The binder covers a patch near the C-terminus of a haemolysin-type calcium binding-related domain-containing protein from a Pseudomonadota bacterium. The patch takes in helical segments, nearby loops, part of a strand and the end of the chain, and it mixes nonpolar side chains with charged ones. All structures and effects described here come from computational prediction, not measurement.

Target sequence: MSCCIPNKILQLVERNLPLSVGWRSIDQVFFDATVDPAGITVTMTGSDLVISYGTSDQLTIENWTDADYRIEQFHFAWDSSTLTDFQMDGLIAP

The binder is a nanobody, numbered sequentially along its chain rather than by an antibody scheme.

Starting sequence: QVQLQESGGGLVQPGGSLRLSCAASGTGQAQWLVGWYRQAPGKERELVASIRGVKHPIYAESVEGRFTISRDNVKNTLYLQMNSLKPEDTAMYYCRDMPMKSWGQGTQVTVSS

Computed backbone of the complex, before any changes:
């Protein structure tokens, strides 16, 4: 684990593409067992996706509107489920 | 602020086709992440298709292979081509600019014999 992995996140998996950098290179997020997928809140701020997954826990994915910056899978140890980028699009609060 | 206007809905028989349009106007951009939602009577509004830019469309499993989302950046218009329509597709259809949190007023699609 590195000091840059957000709280309650076990792993960030990089894309197998040489053009990716930083958050651009991440295609999977693994949440630990304390994060219930039914309890997350998803919003957008400008072009960025903001996932609130705990009282003070939030993940900001910059440039969510750009296909090259998509995170395609969000895994939840809570119930062994996975949410896709499409399902995250569908969860964006009105 | 972005204003969205849907059109192209109507009454069609099962197996028929319709093409929905969503014209965007006003300040801001309707080109980043846009989508079509639908709401059938007694059901929650659900995302049907989304697209980033002019490529990378993504679809709900229930419409994949039958519906096509596309976008014309010159006309600033989002489209939903709906083929092989089924009675289950009957709903009010809305377009949305997700970053701007803008919705259209909706256009009714009714599929019945």
């Amino acid at each position: 684990m590195s000091c840059c992995i957000p709280n309650k996140i076990l792993q960030l998996v990089e894309r197998n593409l040489p053009l990716s950098v930083g958050w651009r290179s991440i295609d999977q997020v693994f949440f630990d067992a304390t994060v219930d997928p039914a309890g997350i809140t998803v919003t957008m701020t400008g072009s960025d996706l903001v996932i609130s997954y705990g009282t003070s826990d939030q993940l900001t994915i910059e440039n969510w509107t750009d296909a090259d910056y998509r995170i395609e899978q969000f895994h939840f140890a809570w119930d062994s489920s996975t949410l896709t980028d499409f399902q995250m699009d569908g969860l964006i609060a009105p | 602020q972005v204003q969205l206007q849907e059109s192209g809905g109507g009454l069609v028989q099962p197996g028929g086709s319709l093409r929905l349009s969503c014209a965007a106007s006003g300040t801001g951009q309707a080109q980043w992440l846009v989508g079509w939602y639908r709401q059938a009577p007694g059901k929650e509004r659900e995302l049907v298709a989304s697209i980033r830019g002019v490529k990378h469309p993504i679809y709900a499993e229930s419409v994949e292979g039958r519906f096509t989302i596309s976008r014309d950046n010159v006309k600033n218009t989002l489209y939903l081509q709906m083929n092989s329509l089924k009675p289950e597709d009957t709903a009010m259809y809305y377009c949305r600019d997700m970053p701007m949190k803008s919705w259209g007023q909706g256009t009714q699609v009714t599929v019945s014999s």

Each round mutates the best design so far, called the template, and is compared with it.

Round 1 makes R52F, and the design ranks far lower. In the binder's CDR2, R52 forms a salt bridge with target D89, hydrogen bonds to the backbone of target W64 and lies against target T65, A67 and R70. Phenylalanine offers neither the charge nor a hydrogen bond donor, which probably explains why the model cannot place the variant with confidence. The starting design remains the template.

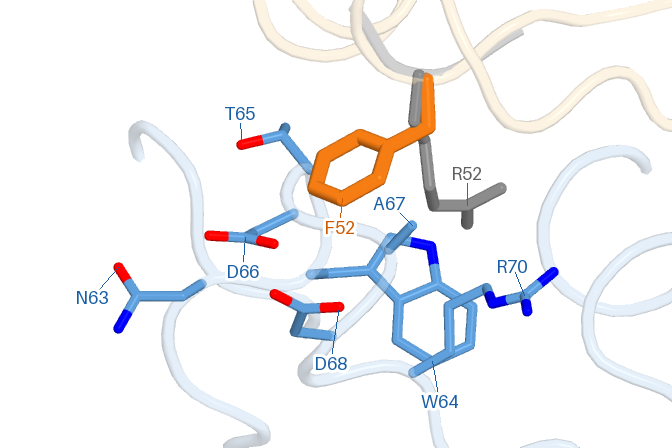
R52F overlaid on the earlier pose near target W64, T65, A67 and R70, with the old side chain gray, the new one orange and target residues blue. In every panel, a dashed line is a polar contact in that particular model; the description keeps to bonds found in a majority of the models.

Round 2 combines L33F and Y59D, and the pair is predicted to boost binding. In CDR1, binder L33 touches target T65 and D89; F33 keeps both and also reaches M44, W64 and I92. Binder position 59, in CDR2, only grazes target F86 with either side chain. Elsewhere, binder H56 gains a hydrogen bond and packing with target R70, while binder M98 loses touch with target I92. The larger ring covering more nonpolar surface is a plausible cause, but neither mutation is tested alone. Both enter the template.

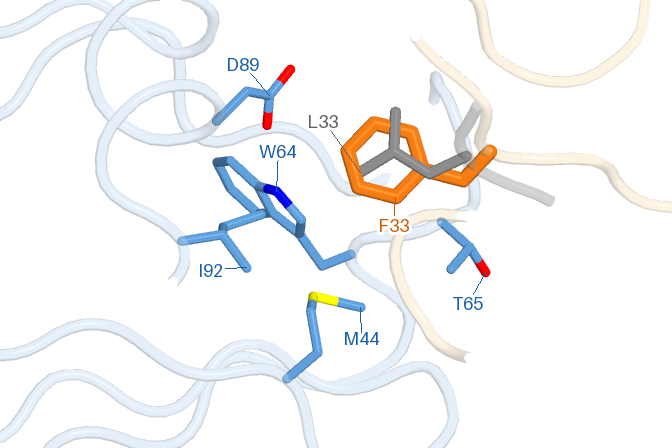
L33F among target M44, W64, T65, D89 and I92.

In round 3, K101V leaves the ranking about where it was. Lysine and valine at this CDR3 position both rest on target P94, suggesting that the contact needs some hydrocarbon but no positive charge. The template keeps K101.

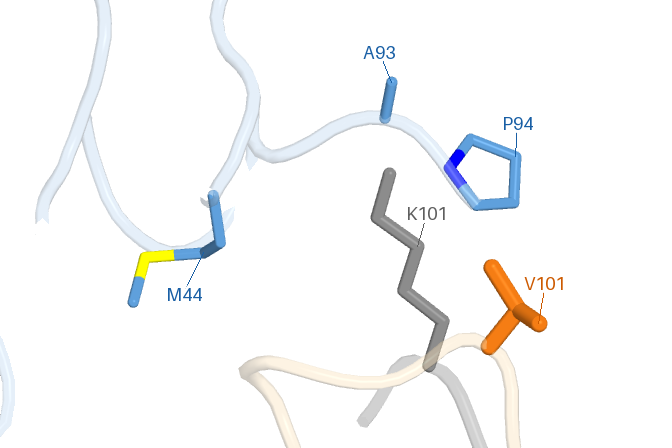
K101V with target M44, A93 and P94.

Round 4 brings S50T, which makes the nanobody more likely to bind, by the model. In CDR2, binder S50 hydrogen bonds to target D89, whereas T50 sits against target F86. Threonine's extra methyl group may suit the aromatic ring well enough to outweigh the lost bond, especially as D89 still has binder R52 for a partner. T50 is carried forward.

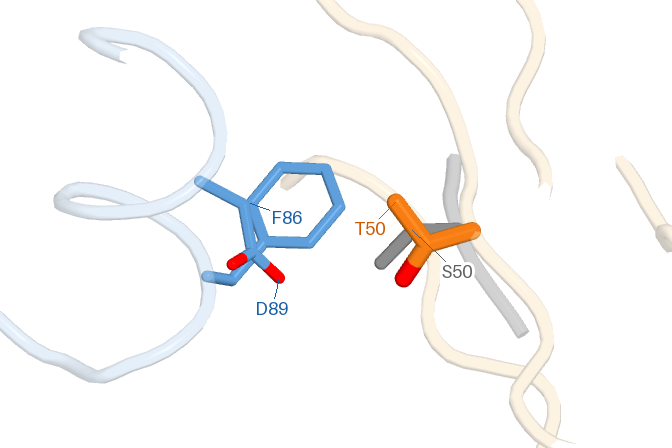
S50T beside target F86 and D89.

Round 5 pairs Q29D with R52F, and predicted binding is greatly diminished. Binder Q29, in CDR1, has no lasting contact with the target. Binder R52 holds its salt bridge and backbone hydrogen bond despite lying near the like charge of target R70. The variant has no reliable pose, and since R52F does this alone, little can be learned about Q29D. Neither is kept.

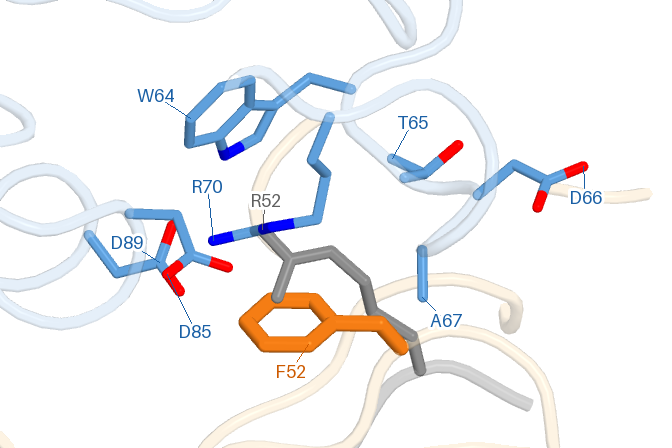
R52F with target W64, T65, R70 and D89.

With T50L, round 6 ranks far below the template. Binder T50 leans on target F86, but with leucine the model finds no convincing complex. Greater hydrophobicity is evidently not enough here, and the longer side chain may not fit the space beside F86 and D89. T50 stays.

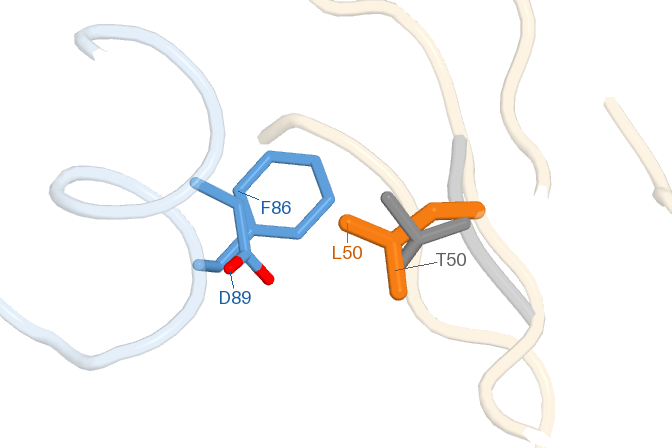
T50L next to target F86 and D89.

Round 7 applies R52F alone to the current template, leaving it much less likely to bind, by the model. The arginine's links to target D89 and the W64 backbone are removed, and the pose is again uncertain. The mutations adopted so far do not appear to compensate, so R52 is retained.

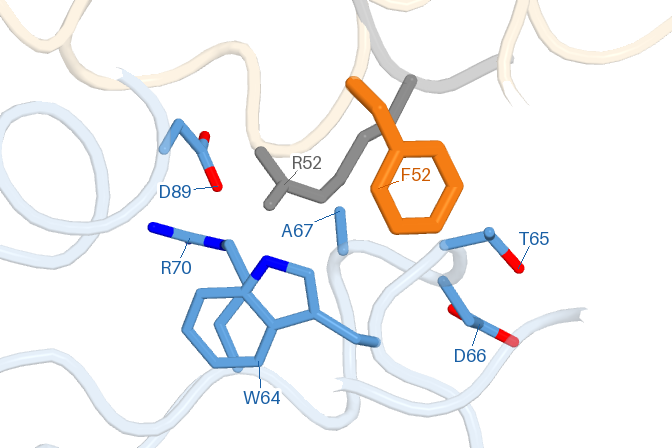
R52F overlaid on the earlier pose near target W64, R70 and D89.

Round 8 introduces I58N, and the design ranks higher. Both isoleucine and asparagine at this CDR2 position lie against target F86, so the contacts do not explain the gain. An amide may be more comfortable at a site with charged target residues such as R70 and D85 nearby, though no new hydrogen bond is seen. N58 joins the template.

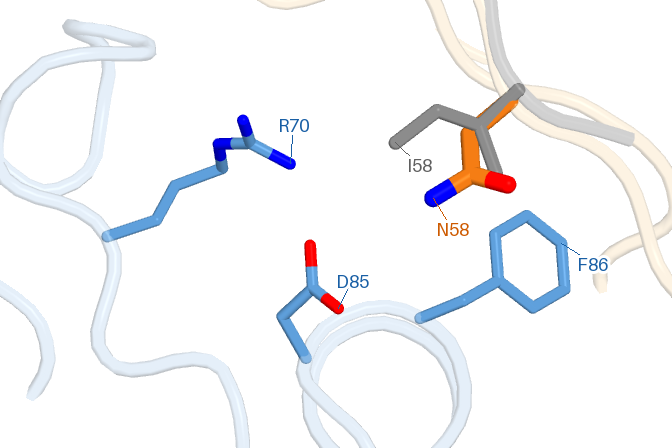
I58N with target R70, D85 and F86.

R52K, in round 9, is predicted to diminish binding sharply. Lysine preserves the positive charge, yet no dependable pose emerges. Arginine's longer side chain ends in a flat group with several hydrogen bond donors, which probably lets it engage target D89 and the W64 backbone together in a way that lysine's single amino group cannot. The template is unchanged.

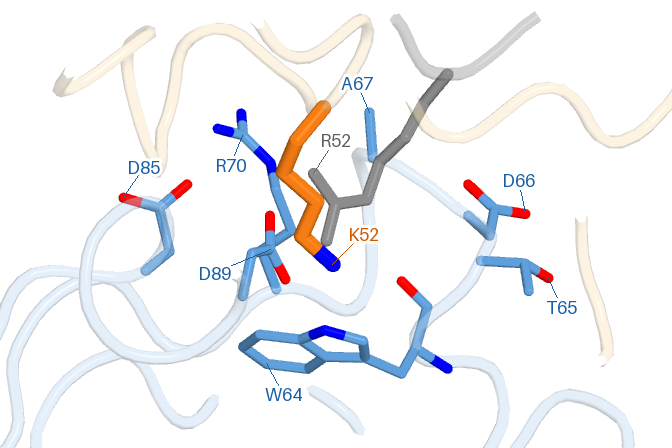
R52K overlaid on the earlier pose near target W64, R70 and D89.

Round 10 makes R52N and N58W together, and the result ranks far lower. At binder position 52, asparagine is neutral and probably too short to span target W64 and D89. At position 58, tryptophan puts a bulky ring where asparagine meets target F86. The model cannot settle on a complex, and the effects cannot be separated, although the other replacements of R52 suggest that its loss would suffice. Both are dropped.

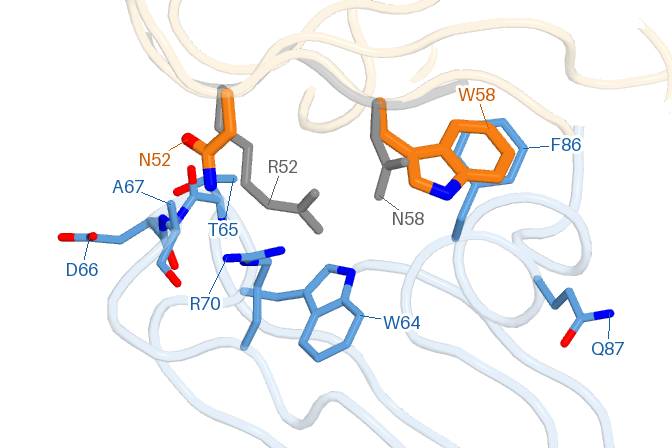
R52N and N58W overlaid on the earlier pose near target W64, R70 and F86.

Round 11 has N58S, which the model makes much less likely to bind. Binder N58 touches target F86, while S58 holds no consistent contact, and binder K101 also loses target P94. Isoleucine and asparagine both reach F86, so serine may simply be too short, and polarity alone seems not to be what this position needs. N58 remains.

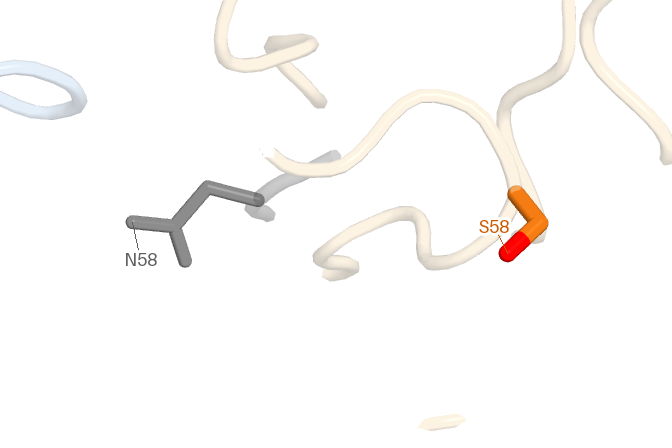
N58S, with the old binder overlaid on the new pose and no target residue close enough to draw.

In round 12, R96M ranks much lower than the template. Binder R96, in CDR3, hydrogen bonds to the backbone of target A93 and rests against P94, the last residue of the target chain. Methionine is long and flexible too, but its side chain cannot donate that bond, a likely reason why the placement becomes uncertain. The template keeps R96.

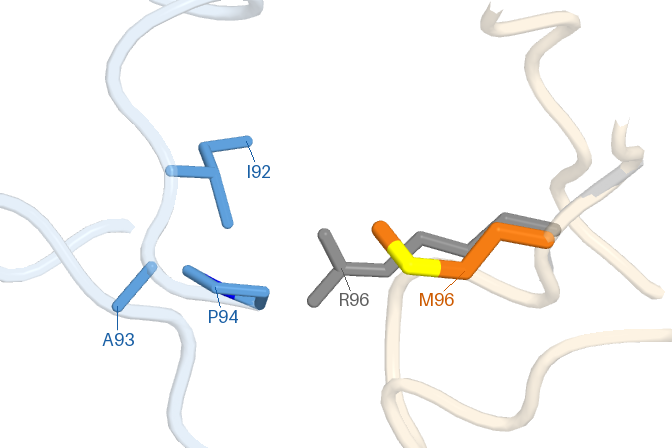
R96M overlaid on the earlier pose by target I92, A93 and P94.

Round 13 combines T50S and R52F, with a large predicted loss of binding. Binder position 50 returns to serine, giving up the threonine that meets target F86, and position 52 loses its polar links to target W64 and D89. No trustworthy pose results. R52F is enough for this elsewhere, and restoring the serine does not rescue it. Neither is adopted.

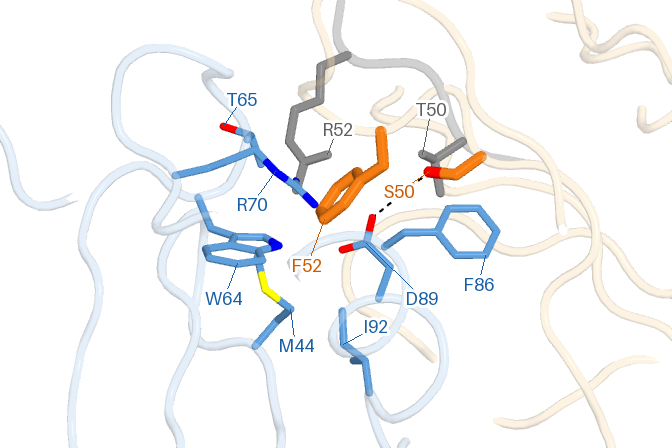
R52F and T50S with target W64, R70, F86 and D89.

F33P and R52F make up round 14, and the variant is far less likely to bind, by the model. Proline removes the binder ring that spans target M44, W64 and I92, and it may also distort the end of CDR1. The model gives no firm pose, but with R52F present, the proline's share is unknown. The template stands.

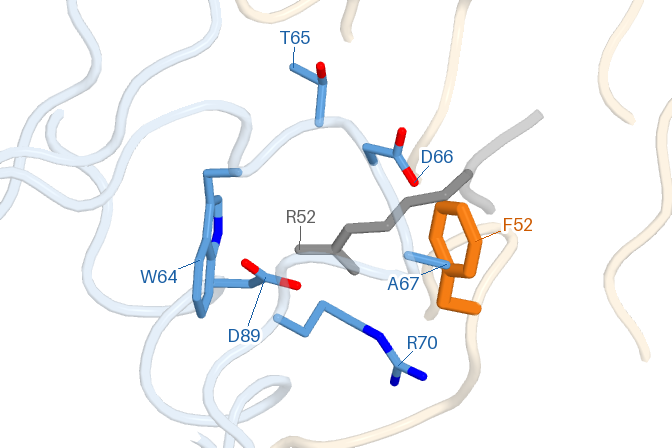
R52F overlaid on the earlier pose near target W64, T65 and D89.

Round 15 makes R96D, and the ranking falls steeply. Aspartate is short and negative, so it cannot replace the hydrogen bond that binder R96 donates to the backbone of target A93, and it may be repelled by the target's terminal carboxylate. The binder is no longer placed with confidence, and the mutation is discarded.

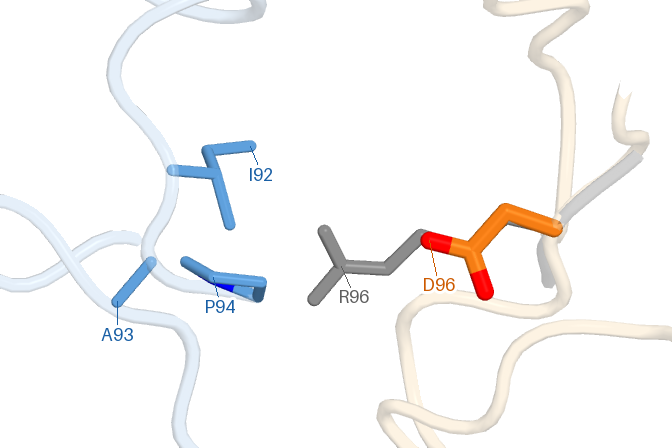
R96D overlaid on the earlier pose by target I92, A93 and P94.

R96G, in round 16, is expected to diminish binding greatly. Glycine leaves no side chain to meet target A93 or P94, and the pose is again unresolved. As methionine, aspartate and glycine all fare alike, the likeliest cause is the missing arginine rather than a clash from its replacement. R96 stays.

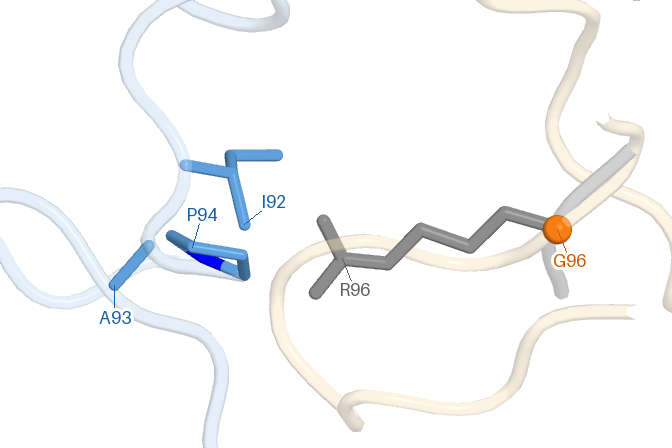
R96G overlaid on the earlier pose by target I92, A93 and P94.

Round 17 joins F33T with T50A, and the design ranks far lower. Both binder side chains shrink: threonine is unlikely to cover the stretch from target M44 to I92 as F33 does, and alanine offers target F86 less than T50. The model finds no secure arrangement. Lost packing is a reasonable explanation, though it cannot be assigned to either mutation alone. Neither is carried forward.

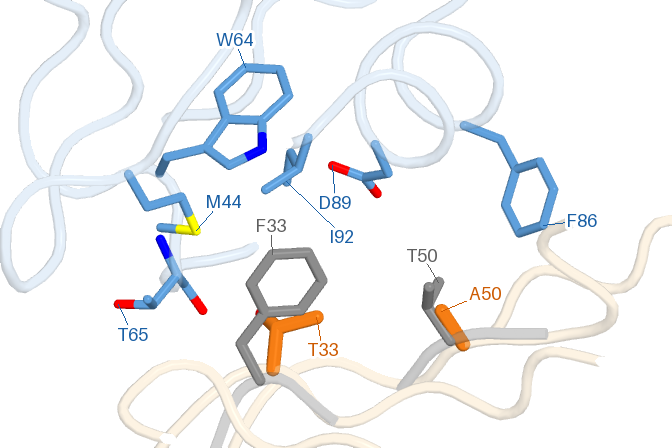
F33T and T50A overlaid on the earlier pose near target M44, W64, F86 and I92.

Round 18 pairs D59S with P99K, and predicted binding is about the same. Binder position 59 still only brushes target F86. In CDR3, binder P99 touches target M44, whereas K99 lies against G46 and T65; binder T50 also loses its contact with target F86. These changes may offset one another or may each matter little, which argues against crediting any one T50 contact too strongly. The template is kept.

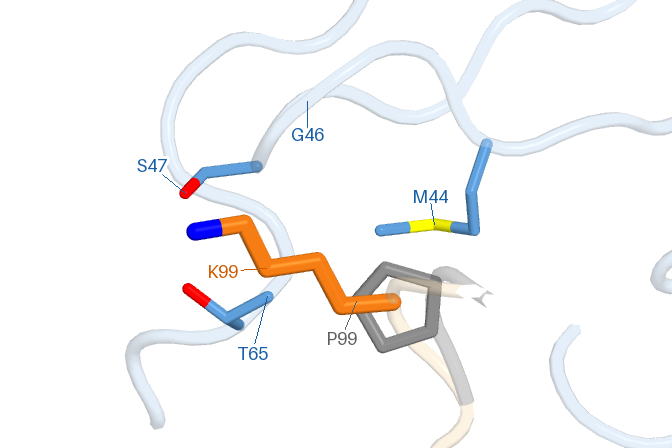
P99K with target M44, G46, S47 and T65.

The best design overall is the template from round 8, carrying L33F, S50T, I58N and Y59D. It ranks far higher than the starting design, and its interface is predicted with confidence.

Final sequence: QVQLQESGGGLVQPGGSLRLSCAASGTGQAQWFVGWYRQAPGKERELVATIRGVKHPNDAESVEGRFTISRDNVKNTLYLQMNSLKPEDTAMYYCRDMPMKSWGQGTQVTVSS

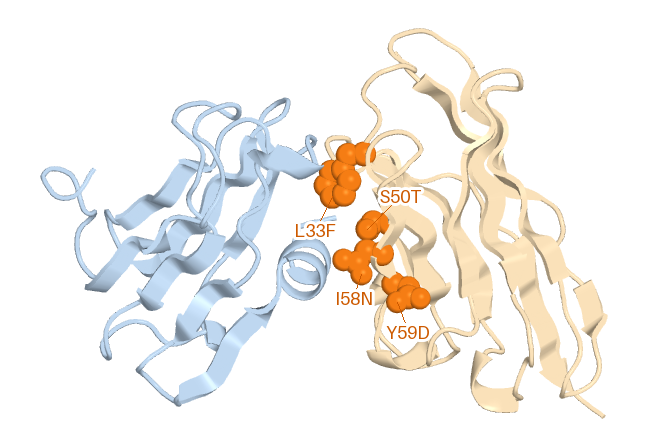
The final complex, with the target pale blue, the binder pale orange and side chains that differ from the start as orange spheres.

Against this target, the predictions favor arginine at binder positions 52 and 96. R52 links target D89 to the W64 backbone, and even lysine does not stand in for it. R96 holds the backbone at the end of the target chain, where nonpolar, acidic and glycine replacements all rank far lower.

Around these anchors, the predictions favor packing of the appropriate size. An aromatic ring at binder position 33 covers target M44, W64 and I92, although its benefit is seen only together with Y59D. Target F86 is met by the binder's framework L47 and A60, which are not varied, and by positions 50 and 58. Threonine at 50 and asparagine at 58 rank best among the residues tried. Binder positions 59, 99 and 101 appear more tolerant, on limited evidence. The changes to avoid are replacing either arginine, putting leucine at 50, shortening 58 to serine, and shrinking 33 and 50 together.